# Shaping a minibinder for 5-deoxy-glucuronate isomerase

The target is 5-deoxy-glucuronate isomerase from Streptomyces, or possibly one domain of it. Its site consists mostly of strands, which offer backbone hydrogen bonds and hydrophobic side chains, bordered by loops with many charged residues.

Target sequence: MLTPGGNWSSYPPHKHDQCRPGEESELEEIYYFEIAEAHGNEGIGYQRVSPSGHGRGTDVLAEVRSGDTVLIPDGWHGPSIAAPGHDMYYLNVMAGPEAERAWLICDHPDHAWIRSTWPDQPVDPVCPSIKHPLETHDERFGSAPPHRRPGAGGVPGPPVHRA

Starting binder, 82 residues: LPFFKFKKTRVILDDYSEESWKGGSAETQIKRFEKILEYLKDNNIDPDEPFEFRFKVKGKEYQAIRDNDDGYGGPAVNITEV

Predicted structure:
Amino acid sequence: MLTPGGNWSSYPPHKHDQCRPGEESELEEIYYFEIAEAHGNEGIGYQRVSPSGHGRGTDVLAEVRSGDTVLIPDGWHGPSIAAPGHDMYYLNVMAGPEAERAWLICDHPDHAWIRSTWPDQPVDPVCPSIKHPLETHDERFGSAPPHRRPGAGGVPGPPVHRA
Amino acid sequence: LPFFKFKKTRVILDDYSEESWKGGSAETQIKRFEKILEYLKDNNIDPDEPFEFRFKVKGKEYQAIRDNDDGYGGPAVNITEV
């Protein structure tokens, strides 16, 4: 996932730390960061993982640099934040169900609404991002993939610009 | 990605229990990830391009695949035990 400098990605925060057949998958995840140098400087980013009430209560707010790896056994992960002037890439690795590609995730209920504000959702399949995963079977949810440029999850949300 | 160096420097984990990881310990998770980095680096693979390979960690065989679009509009690397 490429996050342009000054932007947020992996947003809204989301999780996949409970096995609920047809609703949510239990997947462990790793984010590995690489950050572009600019003006002779290494860049920085930030990664948040907040407690979901499941698993170990993972609670991370870390300043990351190139080569840093954040382990995400559980929890609401996001945002990933790139400092102004430094593009940031994270490689996400998931470990989950053997033969099934069941990546059922849920968005943080306080933040899920931001997906409906994104102007570029041409493949909005029954928008799984607007449903709480505890309430319905039909959620194929996820953050918009942070991978898309410049639409990597940090584009439609203006979180760094609130002031 | 021209700035991508595949150089692991440190691991960040706030709270951990080995028994609650599906792949074993945090050490196991890190070792599996190192196999993926090694594969990408040795084969000069762009992490945004599709790939698939098998590897072993602690006597167990795994498959790493990046070809998934789970409705996010972007792929992730997925590890399954073979």

The structures here are computed rather than measured, and every effect on binding reflects how a structure prediction model judges the interface. Each trial makes substitutions in the parent, the best binder so far, which is replaced only when a variant outranks it.

## The extended loop and neighboring helix

What does F6I/K7S/Y72L do, given that the F6 and K7 backbones hydrogen-bond to target E34 and Y32, while Y72 has no steady partner? Predicted binding is about the same. Both backbone bonds survive, S7 adds bonds to target E34, and L72 grazes target W103, though some hydrogen bonds disappear elsewhere. Positions that bind through their backbone plausibly have some freedom of side chain.

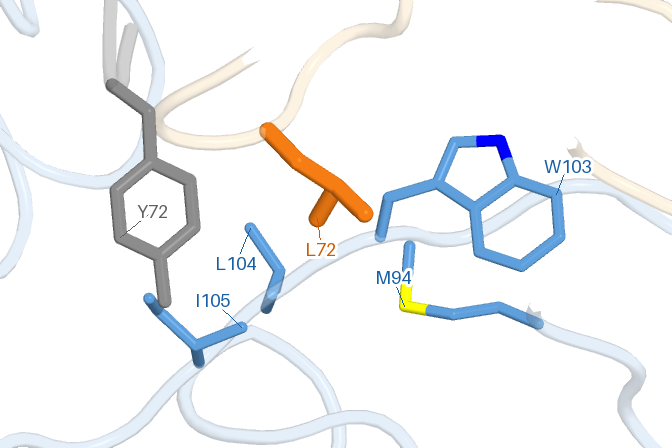
Y72L near target M94, W103, L104 and I105, with the old binder overlaid on the new pose, the old side chain gray, the new orange and target residues blue. Each close-up shows one of several predicted models, with close polar atoms joined by dashes; some don't hold up in repeat predictions, and the text doesn't count them.

How does I12M/S20K/A26L fare, when I12 rests against target A62, D68 and V70, and S20 and A26 only brush the target? The model sees little difference. M12 keeps the backbone pairing with target T69 and L71 and also reaches target V64, while L26 meets target R56 and P73. The pose shifts, and the added contact brings no evident benefit.

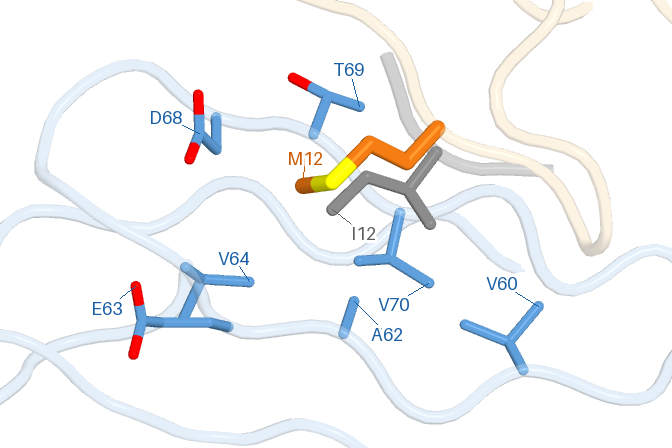
I12M among target A62, V64, D68 and V70.

What follows from F3Y/T9S/L37I, where F3 lies across target L2, E34, I35, A36 and Y89, T9 bonds to target G67 and D68, and L37 leans on target Y32? The set is predicted to weaken binding. Y3 loses nearly the whole patch and I37 only skims the target, whereas S9 keeps most of its contacts. The added hydroxyl may fit poorly at position 3, although the branching of isoleucine could also disturb the helix.

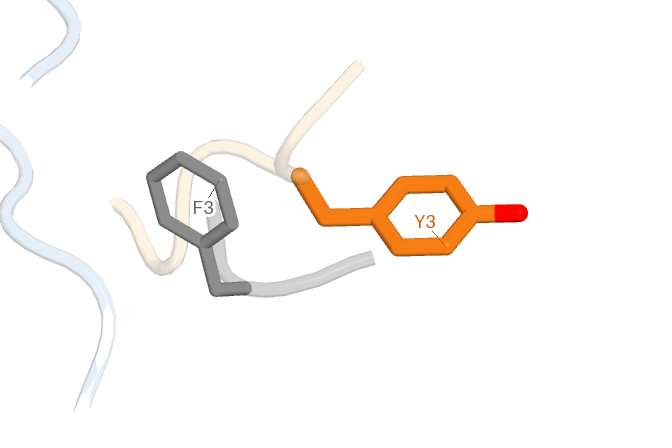
F3Y, with the old binder overlaid on the new pose and no target residue near enough to draw.

What about K8R/L37F/A76I, with K8 at the fringe of the site, L37 against target Y32 and A76 against target M94? The predicted effect is negative. R8 stays peripheral and F37 keeps its partner, but I76 moves to target W103, which binder N78 loses as the pose shifts. Crowding by the larger residue at 76 is one possible cause.

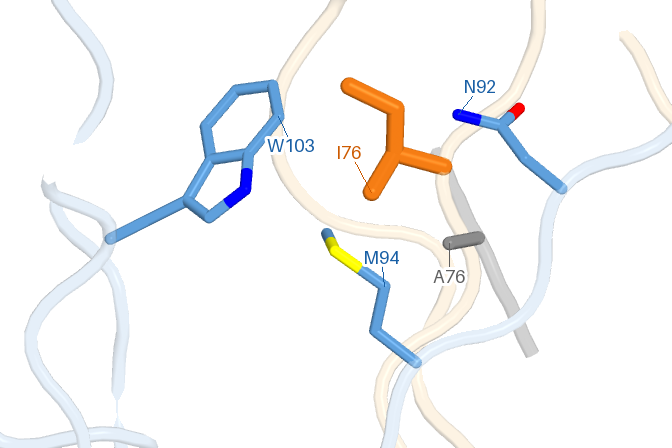
A76I beside target N92, M94 and W103.

Does D15G/L40R matter, when D15 only grazes target R56 and L40 only grazes target L91? This variant is less likely to bind, by the model. G15 has no steady contact, R40 lies against target L91, and binder L1 and D48 lose interactions with target Y89. A charge beside a hydrophobic residue, or a floppier loop, could be responsible.

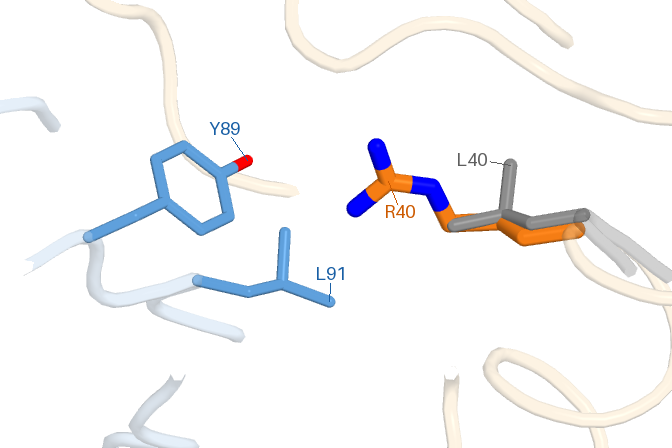
L40R near target Y89 and L91.

What comes of L13I/S17E, where L13 touches target L71 and P73 and S17 sits just within reach of target R56? By the score, it is level with the parent. In a shifted pose, I13 retains only target L71. E17 forms no salt bridge with target R56, so opposite charges nearby seem insufficient on their own.

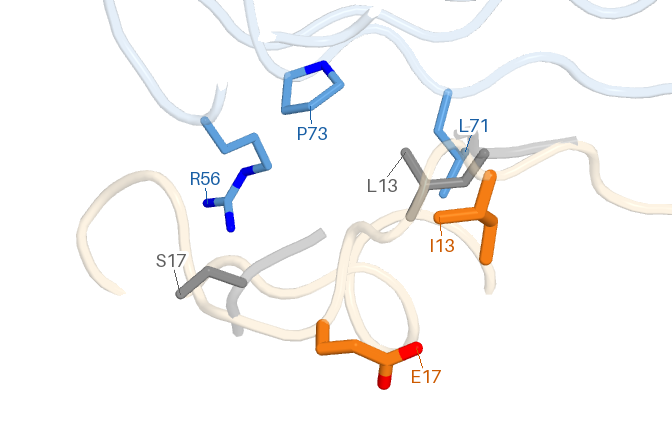
L13I and S17E with target R56, L71 and P73.

## The loop rim and the central strands

How does the binder respond to T9K/G23Y, when T9 hydrogen-bonds to target G67 and D68 and G23 has no steady contact? The pair is predicted to strengthen binding, and both substitutions are carried forward. Y23 hydrogen-bonds to target E26, bonds through its backbone to target E28, and spreads over target A95, G96 and P97. Binder D14 and D15 also engage target R56. K9 keeps the backbone pairing but loses threonine's side-chain bonds. A ring covering unused surface is the likelier source of the gain, though neither change is tested alone.

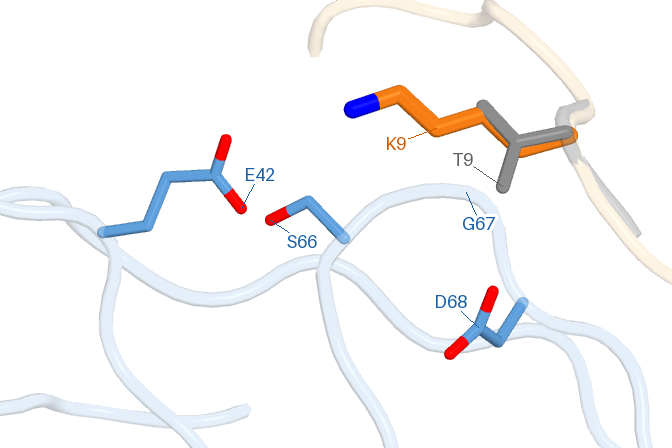
T9K beside target E42, S66, G67 and D68.

What happens with I12M/I79K, given that I12 pairs its backbone with target T69 and L71, while I79 pairs with target M94 and rests on target V93? The result is computed to be strongly unfavorable. M12 keeps its pairing, but K79 loses both partners and the pose shifts. Since I12M was tolerated in an earlier combination, suspicion falls on the lysine, whose charge would suit this hydrophobic strand poorly.

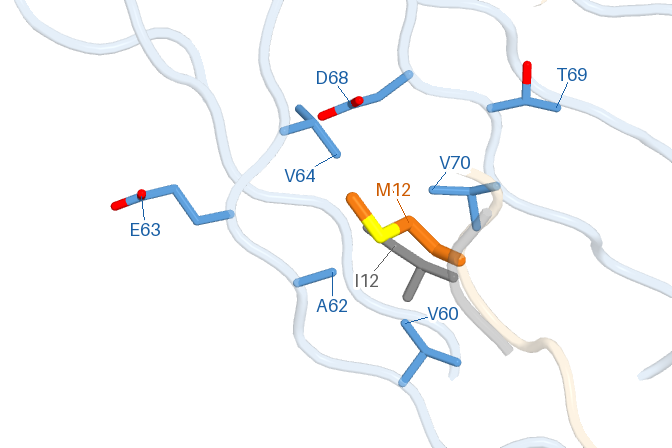
I12M with target A62, V64, D68, T69 and V70.

Where does E18K/F33L/N78F lead, with E18 lacking a steady partner, F33 against target Y32 and V93, and N78 against target W103? It is superior by the score and becomes the parent. L33 settles among target I30, Y32 and T69, F78 covers target M94 and W103, and nearby binder A76 and V77 gain contacts. K18 remains unengaged. Better hydrophobic fit is a reasonable explanation, but the credit belongs to the set.

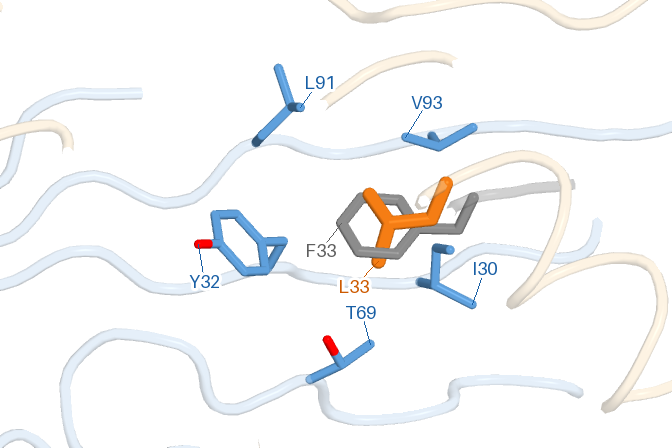
F33L among target I30, Y32, T69, L91 and V93.

What is the effect of L13Y/L37F/E81A, where L13 touches target R56, L71 and P73, L37 touches target Y32, and E81 lies near the like-charged target E98? Predicted binding hardly moves. A81 removes the charge pairing and F37 keeps its contact, while Y13 retains only target L71. The pose shifts, and new contacts from binder Y16 may offset the bonds that binder D14 and D15 lose with target R56.

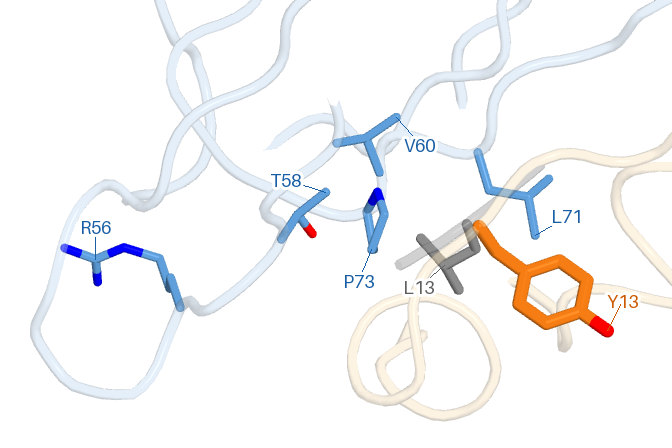
L13Y near target R56, V60, L71 and P73.

How does Y23H/L40F compare, when Y23 bonds to target E26 and covers the surrounding patch, and L40 grazes target L91? It is inferior by the score. H23 still meets target A95, G96 and P97 but loses its side-chain contacts with target E26 and E28. F40 sits closer against target L91, and several links to target R56 vanish. Histidine may be too short to span the patch as tyrosine does.

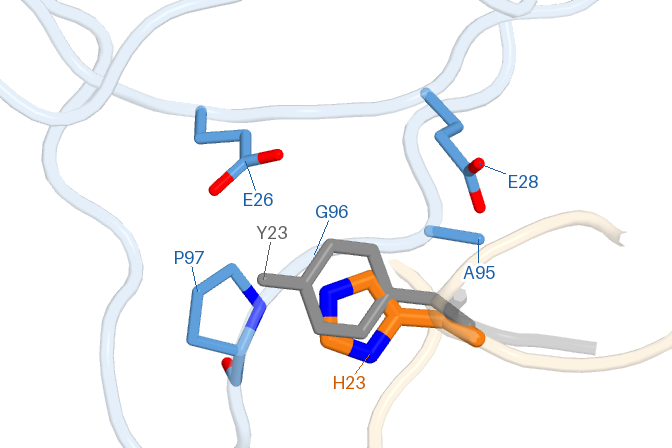
Y23H with target E26, E28, A95, G96 and P97.

What does L13W/I36F/G73Y bring, with L13 on target R56, L71 and P73, I36 on target V93, and G73 just reaching target W103? It is predicted to weaken binding. Y73 makes extensive contacts, including a hydrogen bond to target D107. However, the pose shifts, W13 keeps only target L71, F36 switches to target L91, and binder D14 loses its salt bridge. The bulky rings may gain surface at the expense of the existing fit.

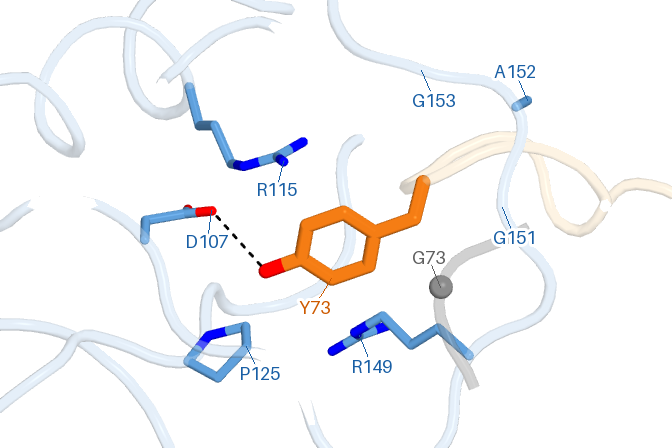
G73Y near target D107, R115, P125 and R149.

And W21F/G73F, where W21 lies on target E28, L71 and P73 and G73 brushes target W103? The predicted effect is neutral. F21 keeps the same partners and F73 meets target R101. A smaller aromatic ring appears sufficient at position 21.

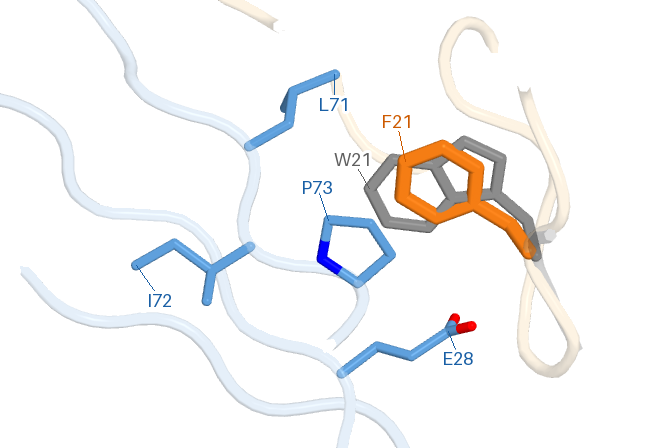
W21F beside target E28, L71, I72 and P73.

## The segments near the binder's ends

What does F3W/W21F change, given F3's place on target E34, I35, A36 and Y89, and W21's on target E28, L71 and P73? The variant is about as likely to bind as the parent, by the model. Both new rings preserve those contacts, and W3 adds target D87. Position 3 seems to have room, so size alone is unlikely to explain the contacts lost earlier with tyrosine.

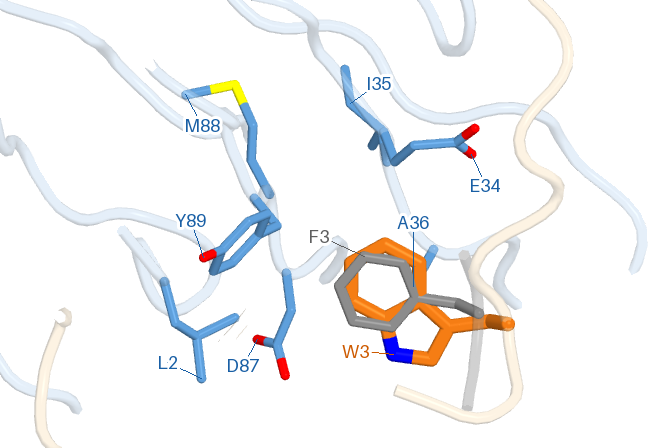
F3W against target E34, I35, A36, D87 and Y89.

How does V11I/V77G/E81A turn out, when V11 touches target L71, V77 rests on target L91 and V93 while pairing with target N92 and M94, and E81 sits near target E98? It is computed to be unfavorable. I11 keeps its contact and A81 grazes its neighbor, but G77 loses both packing and backbone pairing. Glycine favors strands far less than valine, so removing this side chain probably loosens the backbone too.

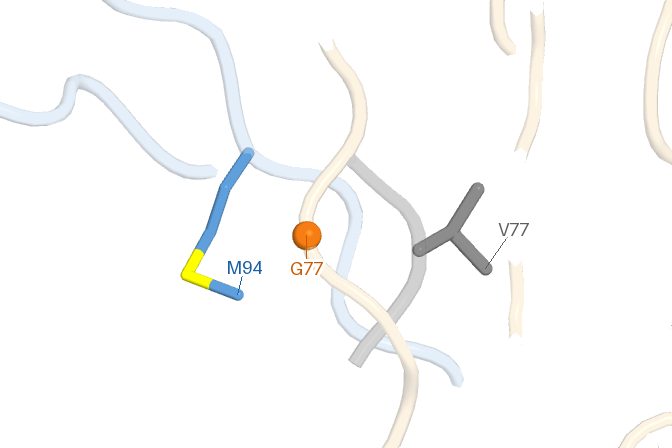
V77G near target M94, with the old binder overlaid on the new pose.

What results from F3L/I12A/F78L, where F3 covers the patch around target I35, I12 nestles against target A62, D68 and V70, and F78 meets target M94 and W103? The predicted effect is negative. L3 and A12 make only glancing contact, the backbone pairing at 12 disappears, and L78 keeps only target M94 in a shifted pose. Shrinking several hydrophobic anchors likely leaves their sites underfilled, though their shares cannot be separated.

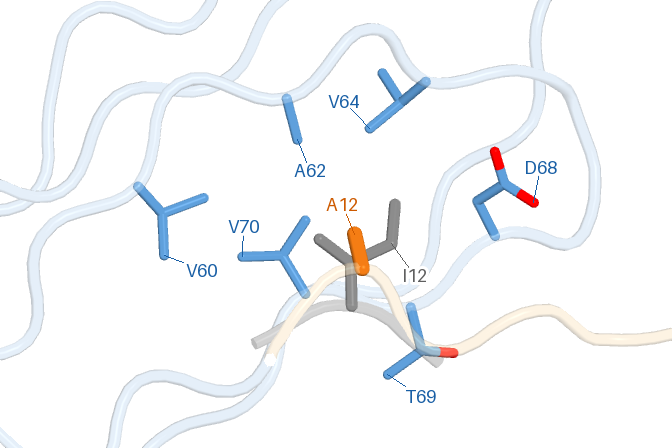
I12A among target V60, A62, D68, T69 and V70.

What of F6K/K9R/F78G, with the F6 and K9 backbones bonded to target E34 and G67, and F78 on target M94 and W103? Computed binding is roughly unchanged. The pose shifts, K6 has no steady contact, R9 loses its backbone bond but reaches target Y32, and G78 only skims the surface. The contacts do not explain why these losses cost so little, and the result cautions against treating F78 as essential.

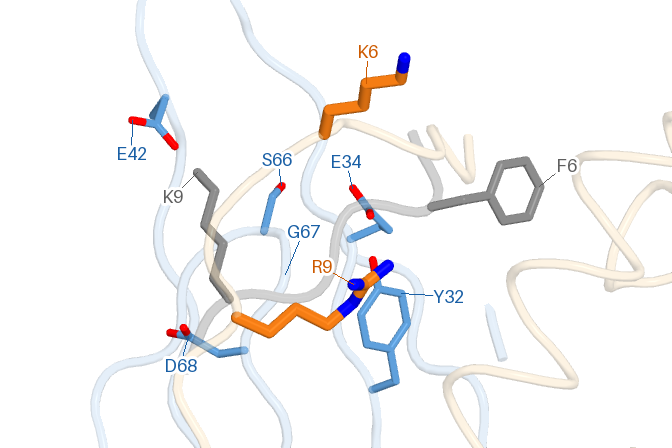
K9R and F6K with target Y32, E34, G67 and D68.

## The whole interface

The best design carries T9K/G23Y and E18K/F33L/N78F. It is far superior to the start by the score, and its interface is predicted with confidence.

Final sequence: LPFFKFKKKRVILDDYSKESWKYGSAETQIKRLEKILEYLKDNNIDPDEPFEFRFKVKGKEYQAIRDNDDGYGGPAVFITEV

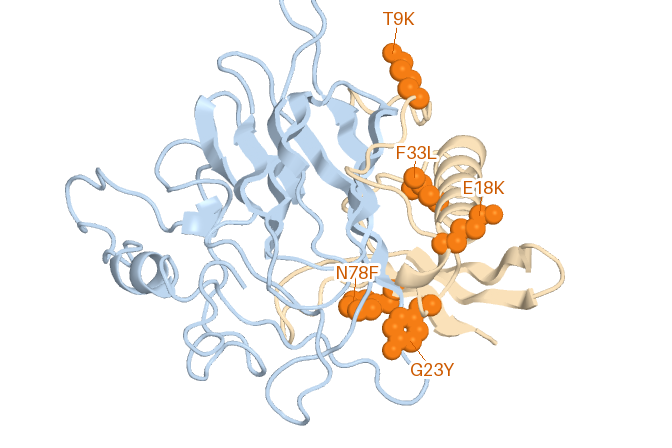
The final complex, with the target pale blue, the binder pale orange and side chains that differ from the start as orange spheres.

The predictions favor a binder that pairs its backbone with the target's strands and supports that pairing with hydrophobic side chains. Binder I12 does this at target T69 and L71, and binder V77 and I79 do it along target N92 to M94. Methionine keeps the pairing at 12, whereas alanine there, glycine at 77 and lysine at 79 each lose it in variants predicted to bind more weakly.

Around these anchors, the model favors phenylalanine or tryptophan at binder positions 3 and 21, and tyrosine at 23, where it can cover target A95 to P97 and bond to target E26. Binder L33 and F78 belong to a favorable set, although the ring at 78 can be dispensable. Tyrosine or leucine at 3, histidine at 23, and larger residues at 36, 40 or 76 appear only in unfavorable combinations and merit caution. Extra contact seems to help predicted binding only when the existing anchors stay seated.